The target is the flagellar protein FliJ from Pontibacillus.

Target sequence: MADIATFHKLLQLKETDKNVAHKIYQESIEEFEQVATTMYELLKKKEQAEEYYQHQLQQSTQVTELHMTHNYIEQLNKQITQMQSSVQEARNHMENKQEELTFAHVEMKKYEKIIDRKEHNLYSLQMENEKKQMDEISMQQFISQGNR

Starting nanobody, numbered sequentially along the chain: QVQLQESGGGLVQAGGSLRLSCAASGNDIAFKVMGWYRQAPGKERELVASINFRGRTNYADSVKGRFTISRDNAKNTVYLQMNSLKPEDTAVYYCAAGPPVFVGGKLTLAPGSNYWGQGTQVTVSS

This is the structural model for those sequences.
Amino acid sequence: MADIATFHKLLQLKETDKNVAHKIYQESIEEFEQVATTMYELLKKKEQAEEYYQHQLQQSTQVTELHMTHNYIEQLNKQITQMQSSVQEARNHMENKQEELTFAHVEMKKYEKIIDRKEHNLYSLQMENEKKQMDEISMQQFISQGNR
Amino acid sequence: QVQLQESGGGLVQAGGSLRLSCAASGNDIAFKVMGWYRQAPGKERELVASINFRGRTNYADSVKGRFTISRDNAKNTVYLQMNSLKPEDTAVYYCAAGPPVFVGGKLTLAPGSNYWGQGTQVTVSS
């Protein structure tokens, strides 16, 4: 009884750990999505700027304006390079939190299995004791009928 | 582009409270991290608090438990509730907004990519 109660308390702790890890994993997915969306928008801006640069080359465009567009594309390239690092770090973080969730889930399942086994053993002992009591009653009834 | 306007600064006695507001307008505000920096005389500008568009917050250790950042996406406004103010909190407070970056296990602002407000003075007297 005390042993089972102790394991139920441990299971509650492990369920809390799993729920916390699950929340942290969900948050890491959202964080990854935010940096990935930012990266996508930068790539889209670069594509648009490159198309505009080609349009300028087909026009009688001043050299100064060509330099401005080129410099903008170079600034986008720098931002994209920096964002690649953020995307990779966010992905790595998300994968690590997934592993932590998996660990917490396995730990919780171990305690569930221990508790199920202990409760089954207690139930079986109770059934065995009830059978012994019924056998004793039946034997007393048999003895009483047979003597008398 | 992004325009940021701070309000709510002023003079307050130690132990008092102030609430700063920052109204934002411009392109893609909904996808930017917003936050507050402060700069005391003779010191470098430091991040005080940030909040992403999902409401996740980060705080400098010096303000944890005393300051609360919040965000109203319908109004594109970020707030900094400053409680239990100390003379050490005296500074010009700047609103900032920028693309999210993921550094050191957190989603936060990168100073080189931020849009900045004009700043609002907070003075905490003894």

All structures and binding effects described here are computed predictions, not laboratory measurements.

Round 1 makes two replacements in the nanobody, R56I and F102V. In CDR2, R56 forms a salt bridge with target E27. In CDR3, F102 rests against target E31, E89, A90 and H93, and its backbone hydrogen-bonds to target S86. The variant scores below the starting design, which remains the incumbent. No reliable binding geometry emerges, so the new contacts are unknown. Losing a charge pair, shrinking a broad ring, or both could be responsible.

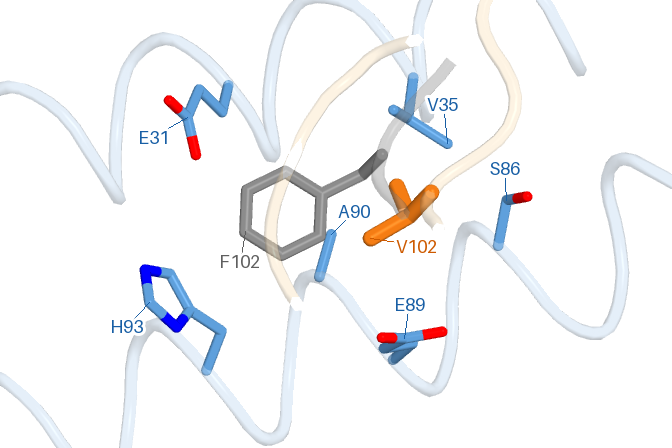
F102V near target E31, S86, E89, A90 and H93, with the old side chain gray, the new one orange and target residues blue. Throughout, dashed lines are the polar contacts of just the one model drawn; the text follows the consensus of the predictions, so the two can differ.

Round 2 tries R56K and F102L, revisiting the salt bridge to target E27 and the ring beside target A90 and H93. The modelled interaction gets weaker, and the variant's placement is uncertain. Lysine keeps the charge and leucine stays hydrophobic, so those properties alone seem insufficient at one or both positions. Arginine's reach or phenylalanine's flat face may matter.

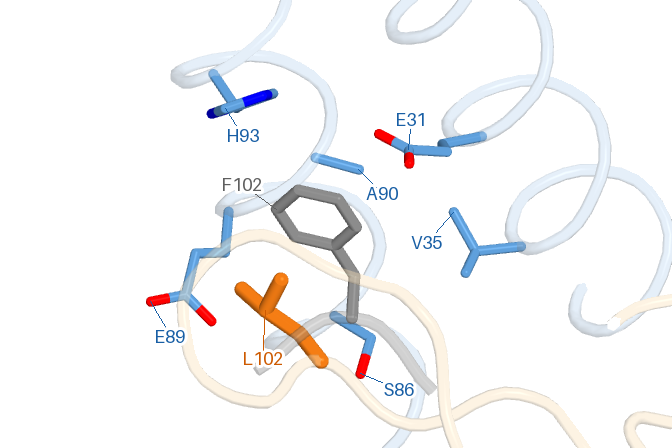
F102L overlaid on the earlier pose, near target E31, S86, E89, A90 and H93.

In round 3, R56K accompanies L107R. R56 pairs with target E27, while L107 of CDR3 lies against target E31 and Q34. This combination scores below the incumbent and yields no dependable complex. An arginine near a glutamate looks attractive, but a long, charged side chain may be a poor substitute for leucine's compact nonpolar surface. R56K could equally be the cause.

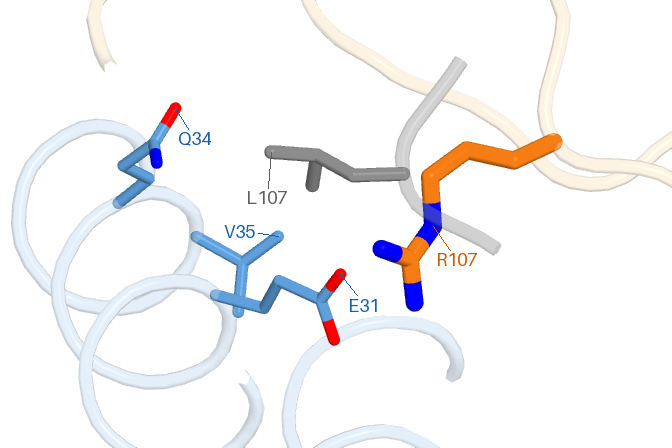
L107R overlaid on the earlier pose, near target E31, Q34 and V35.

Round 4 combines N52H, P99N and F102H. N52 in CDR2 grazes target Q34, P99 in CDR3 grazes target T38, and F102 sits in the patch around target A90. The result is a weaker modelled interaction, with no trustworthy pose. Histidine is aromatic but smaller and more polar than phenylalanine, and removing proline may loosen the loop. The three effects cannot be separated.

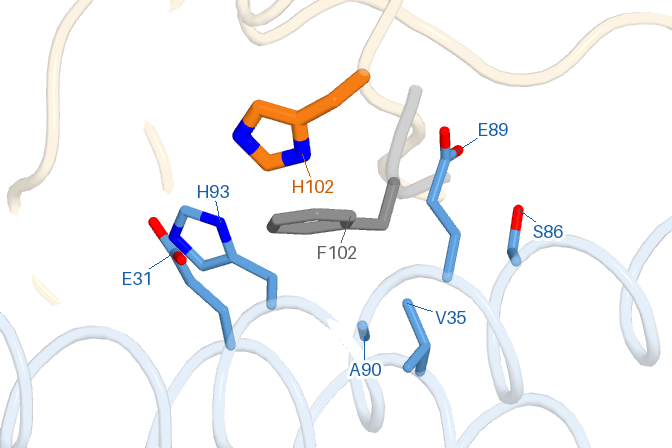
F102H overlaid on the earlier pose, near target E31, S86, E89, A90 and H93.

Round 5 pairs R54W with F102L. R54 in CDR2 makes a salt bridge to target E30, and F102 spans target E31 and the stretch from S86 to H93. The variant falls below the incumbent and cannot be placed with confidence. Tryptophan offers bulk but no charge to match a glutamate, and F102L again removes the ring.

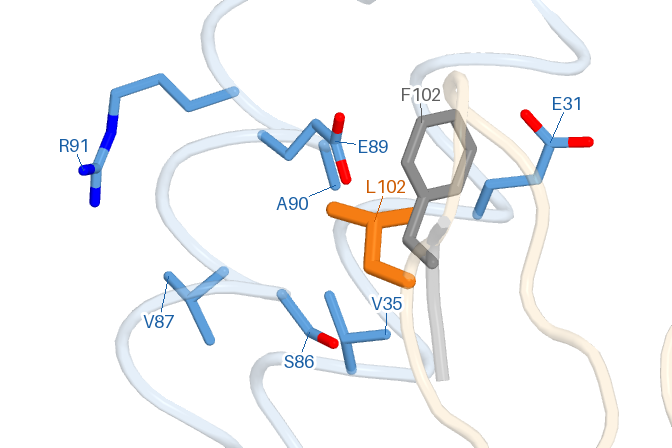
F102L overlaid on the earlier pose, near target E31, S86, E89, A90 and R91.

Round 6 brings R56K together with G104M, changing the partner of target E27 and a CDR3 glycine that only brushes target E89. The modelled interaction weakens, and the binding geometry is again unresolved. Glycine permits backbone turns that other residues resist, so methionine may distort the loop. R56K has now appeared in several losing variants, though never alone.

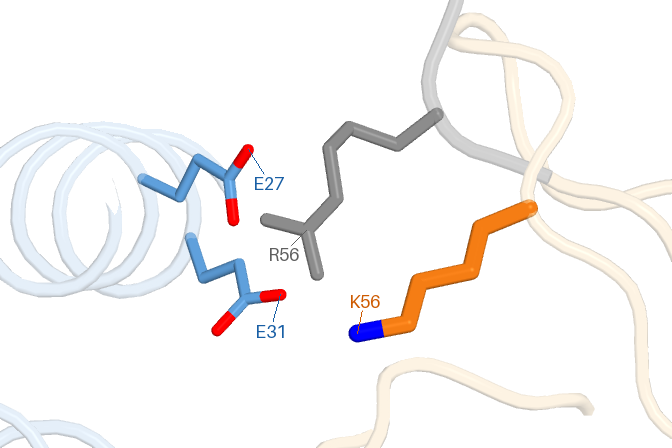
R56K near target E27 and E31.

Round 7 introduces F53Y and V103T. F53 in CDR2 leans on target Q34, and V103 in CDR3 has only a glancing contact with target E89. The pair scores above the incumbent and is carried forward. Y53 and T103 keep the same contacts as their predecessors, so the contacts do not explain the gain. Each replacement adds a hydroxyl while largely preserving shape, which plausibly suits these polar surroundings.

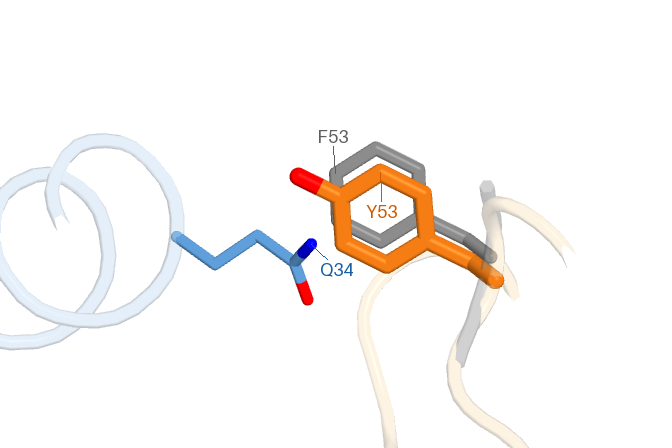
F53Y beside target Q34.

Round 8 tests T103K and G104R, at neighbouring positions that both skim target E89. Against the new incumbent, the modelled interaction is weaker. No reliable pose shows whether either positive charge reaches the glutamate. Two long side chains, one replacing a glycine, may upset the loop that presents F102.

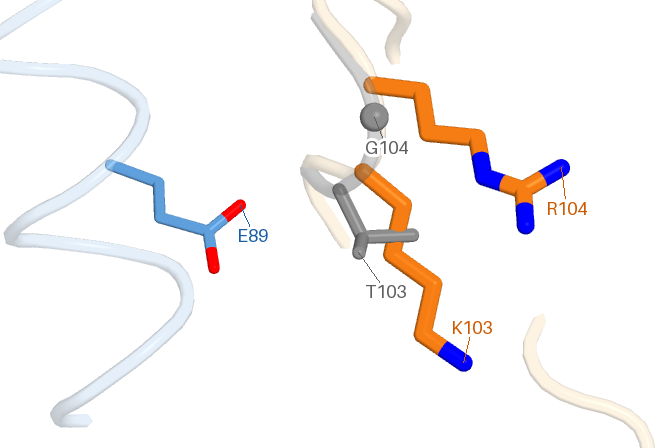
G104R and T103K near target E89.

The replacements in round 9 are P99D and L107G. P99 lightly touches target T38, and L107 covers part of target E31 and Q34. The variant scores far below the incumbent and has no convincing placement. Glycine removes leucine's whole side chain, while aspartate brings negative charge toward an already acidic surface. Both changes could also make CDR3 more flexible.

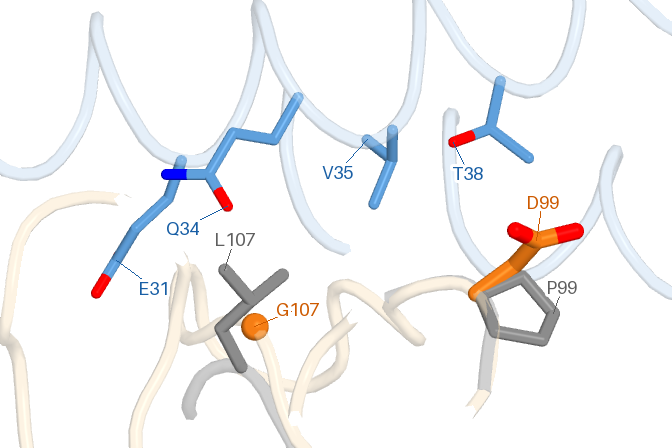
L107G and P99D overlaid on the earlier pose, near target E31, Q34, V35 and T38.

Round 10 combines K32Y with P99L. K32 in CDR1 has no consistent contact with the target, and P99 just reaches target T38. The modelled interaction gets stronger, and this variant becomes the incumbent. L99 now lies against target Q79, while Y32 still makes no consistent contact. Nearby, the nanobody's P100 gains contact with target T38, and its V101 with target S86. In CDR2, R54 stops resting against target E30, and R56 loses a salt bridge to target E31. Leucine's nonpolar reach probably helps seat CDR3 against the helices, although Y32 may contribute indirectly.

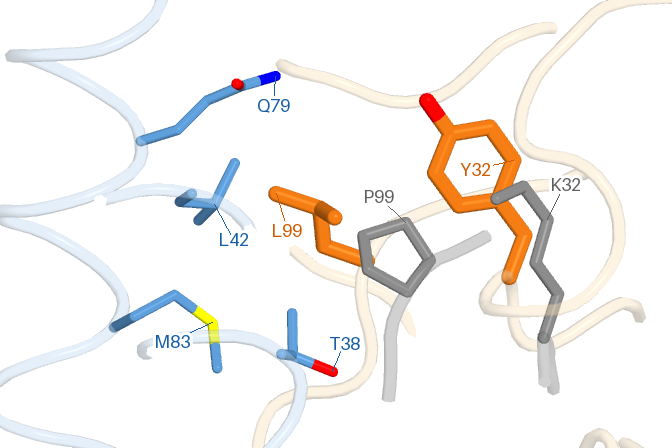
P99L and K32Y, with target T38, L42, Q79 and M83.

Round 11 makes the replacements F31I, N52A and T108L. In the incumbent, F31 of CDR1 rests on target E41, N52 touches and hydrogen-bonds to target Q34, and T108 of CDR3 has no regular partner on the target. The variant scores far above the incumbent and takes its place. I31 contacts target T38 and E41, and its backbone hydrogen-bonds to that threonine. A52 still touches target Q34 without the hydrogen bond, and L108 has no regular partner either.

The backbones of the nanobody's A30 and Y53 now hydrogen-bond to target Q34. R56 gains a salt bridge to target E27 and loses one to target E30, and V101 leaves target S86. Smaller side chains at 31 and 52 may let the loops approach closely enough for backbone bonding, but no replacement can be credited alone.

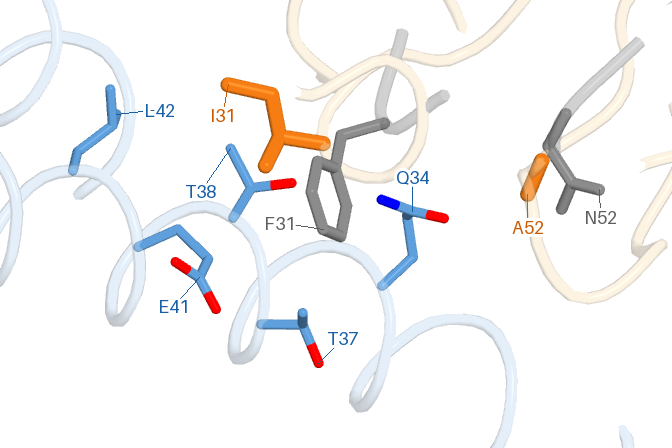
F31I and N52A, with target Q34, T37, T38, E41 and L42.

Round 12 tries A30K and N58Y. The nanobody's A30 bonds to target Q34 through its backbone, while N58 in CDR2 makes no lasting contact. A weaker modelled interaction follows, so the incumbent stays. K30 keeps the backbone bond, and Y58 finds no lasting partner. The nanobody's D28, however, now sits close to target E41. Repulsion between these negative charges may account for the decline.

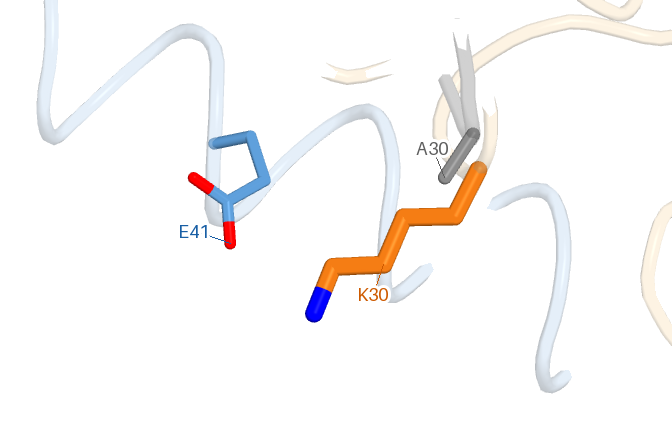
A30K near target E41.

Round 13 pairs I31V with L99E. I31 contacts target T38 and E41, with a backbone bond to the threonine, and L99 lies against target Q79. The variant drops far below the incumbent, and its pose is unreliable. Valine trims some contact surface, but glutamate is the more drastic change, putting a charge near target L42 and M83. Asparagine, aspartate and glutamate at 99 have all appeared in losing variants, consistent with a preference for a nonpolar side chain.

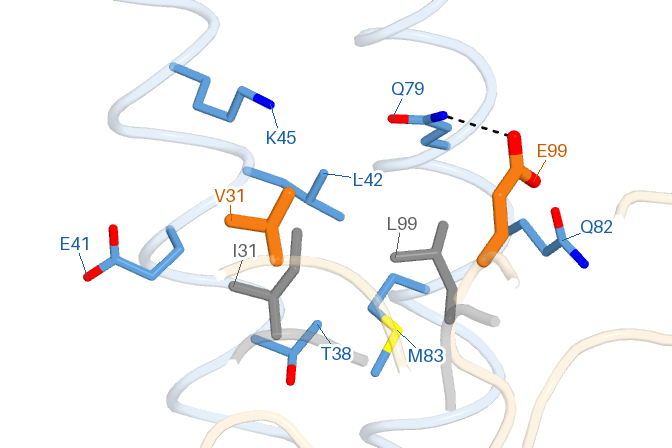
I31V and L99E, with target T38, E41, L42, K45, Q79 and M83.

In round 14, the replacements are G104V and L107I. G104 brushes target E89, and L107 sits against target E31 and Q34. The modelled interaction becomes much weaker, with no credible binding geometry. Valine and isoleucine both branch close to the backbone, which restricts its conformations. CDR3 may need glycine's freedom, leucine's exact shape, or both.

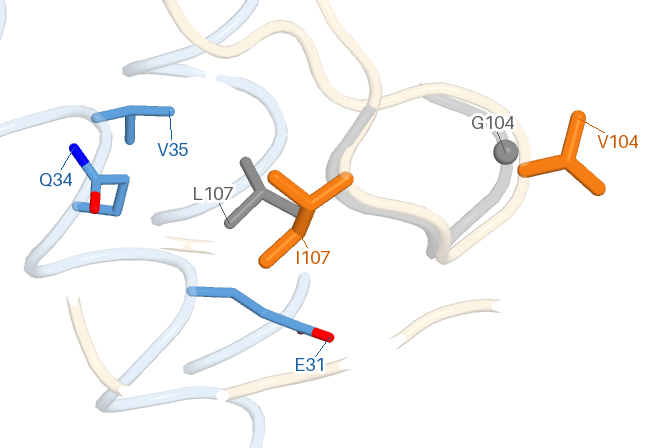
L107I and G104V overlaid on the earlier pose, near target E31, Q34 and V35.

Round 15 combines A30L, Y53L and G105P. The backbones of A30 and Y53 hydrogen-bond to target Q34, and G105 in CDR3 grazes target E31 and H93. This variant scores far below the incumbent and cannot be positioned reliably. Leucine could in principle keep both backbone bonds, but the altered side chains may shift the loops, and proline sharply constrains a backbone that glycine left free.

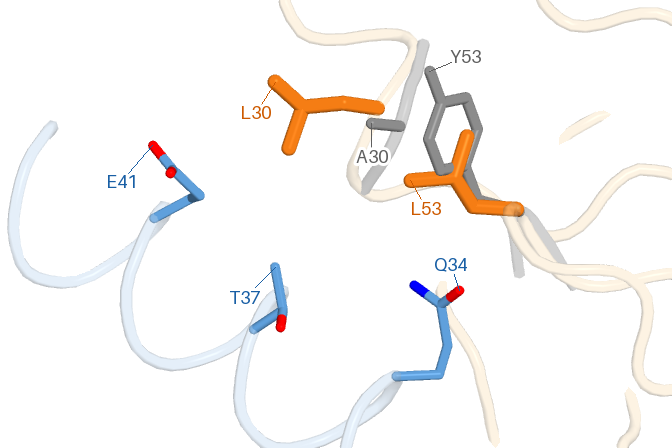
A30L and Y53L overlaid on the earlier pose, near target Q34, T37 and E41.

The best design overall is the one from round 11, carrying F31I, K32Y, N52A, F53Y, P99L, V103T and T108L. It scores far above the starting nanobody, and its predicted interface is moderately confident.

Final sequence: QVQLQESGGGLVQAGGSLRLSCAASGNDIAIYVMGWYRQAPGKERELVASIAYRGRTNYADSVKGRFTISRDNAKNTVYLQMNSLKPEDTAVYYCAAGLPVFTGGKLLLAPGSNYWGQGTQVTVSS

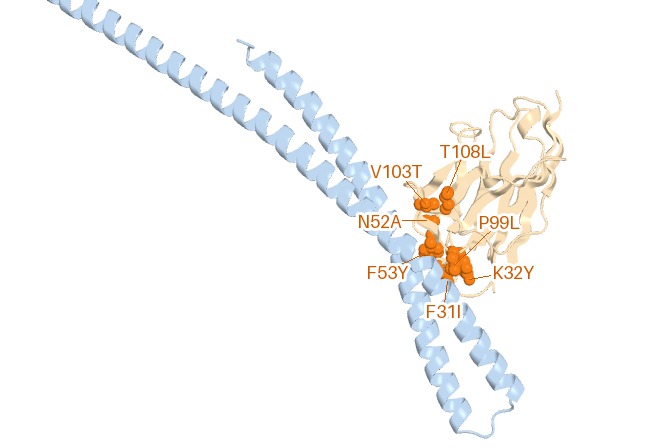
The final complex, with the target pale blue, the nanobody pale orange and side chains that differ from the start as orange spheres.

On this helical face of FliJ, the predictions favor a close fit around target Q34 and T38. The nanobody's A30 and Y53 bond to the glutamine through their backbones, I31 does the same with the threonine, and a small A52 sits alongside. Nonpolar CDR3 side chains supply much of the remaining contact. L99 meets target Q79, P100 covers target Q34, V35, T38 and M83, and L107 lies on target E31 and Q34. Aromatic F102 spans target E31, S86, E89, A90 and H93. Complementary charges complete the site: R54 pairs with target E33, R56 with target E27 and E31, and D28 with target K45.

Because replacements always came in groups, the cautions are inferences. The predictions favor keeping the arginines at 54 and 56, F102, L107 and the glycines at 104 and 105. They argue against polar or acidic residues at 99, larger side chains at 30, and changes that bring the nanobody's D28 near target E41. Adding positive charge simply because the target is acidic brings no predicted benefit in any variant tried.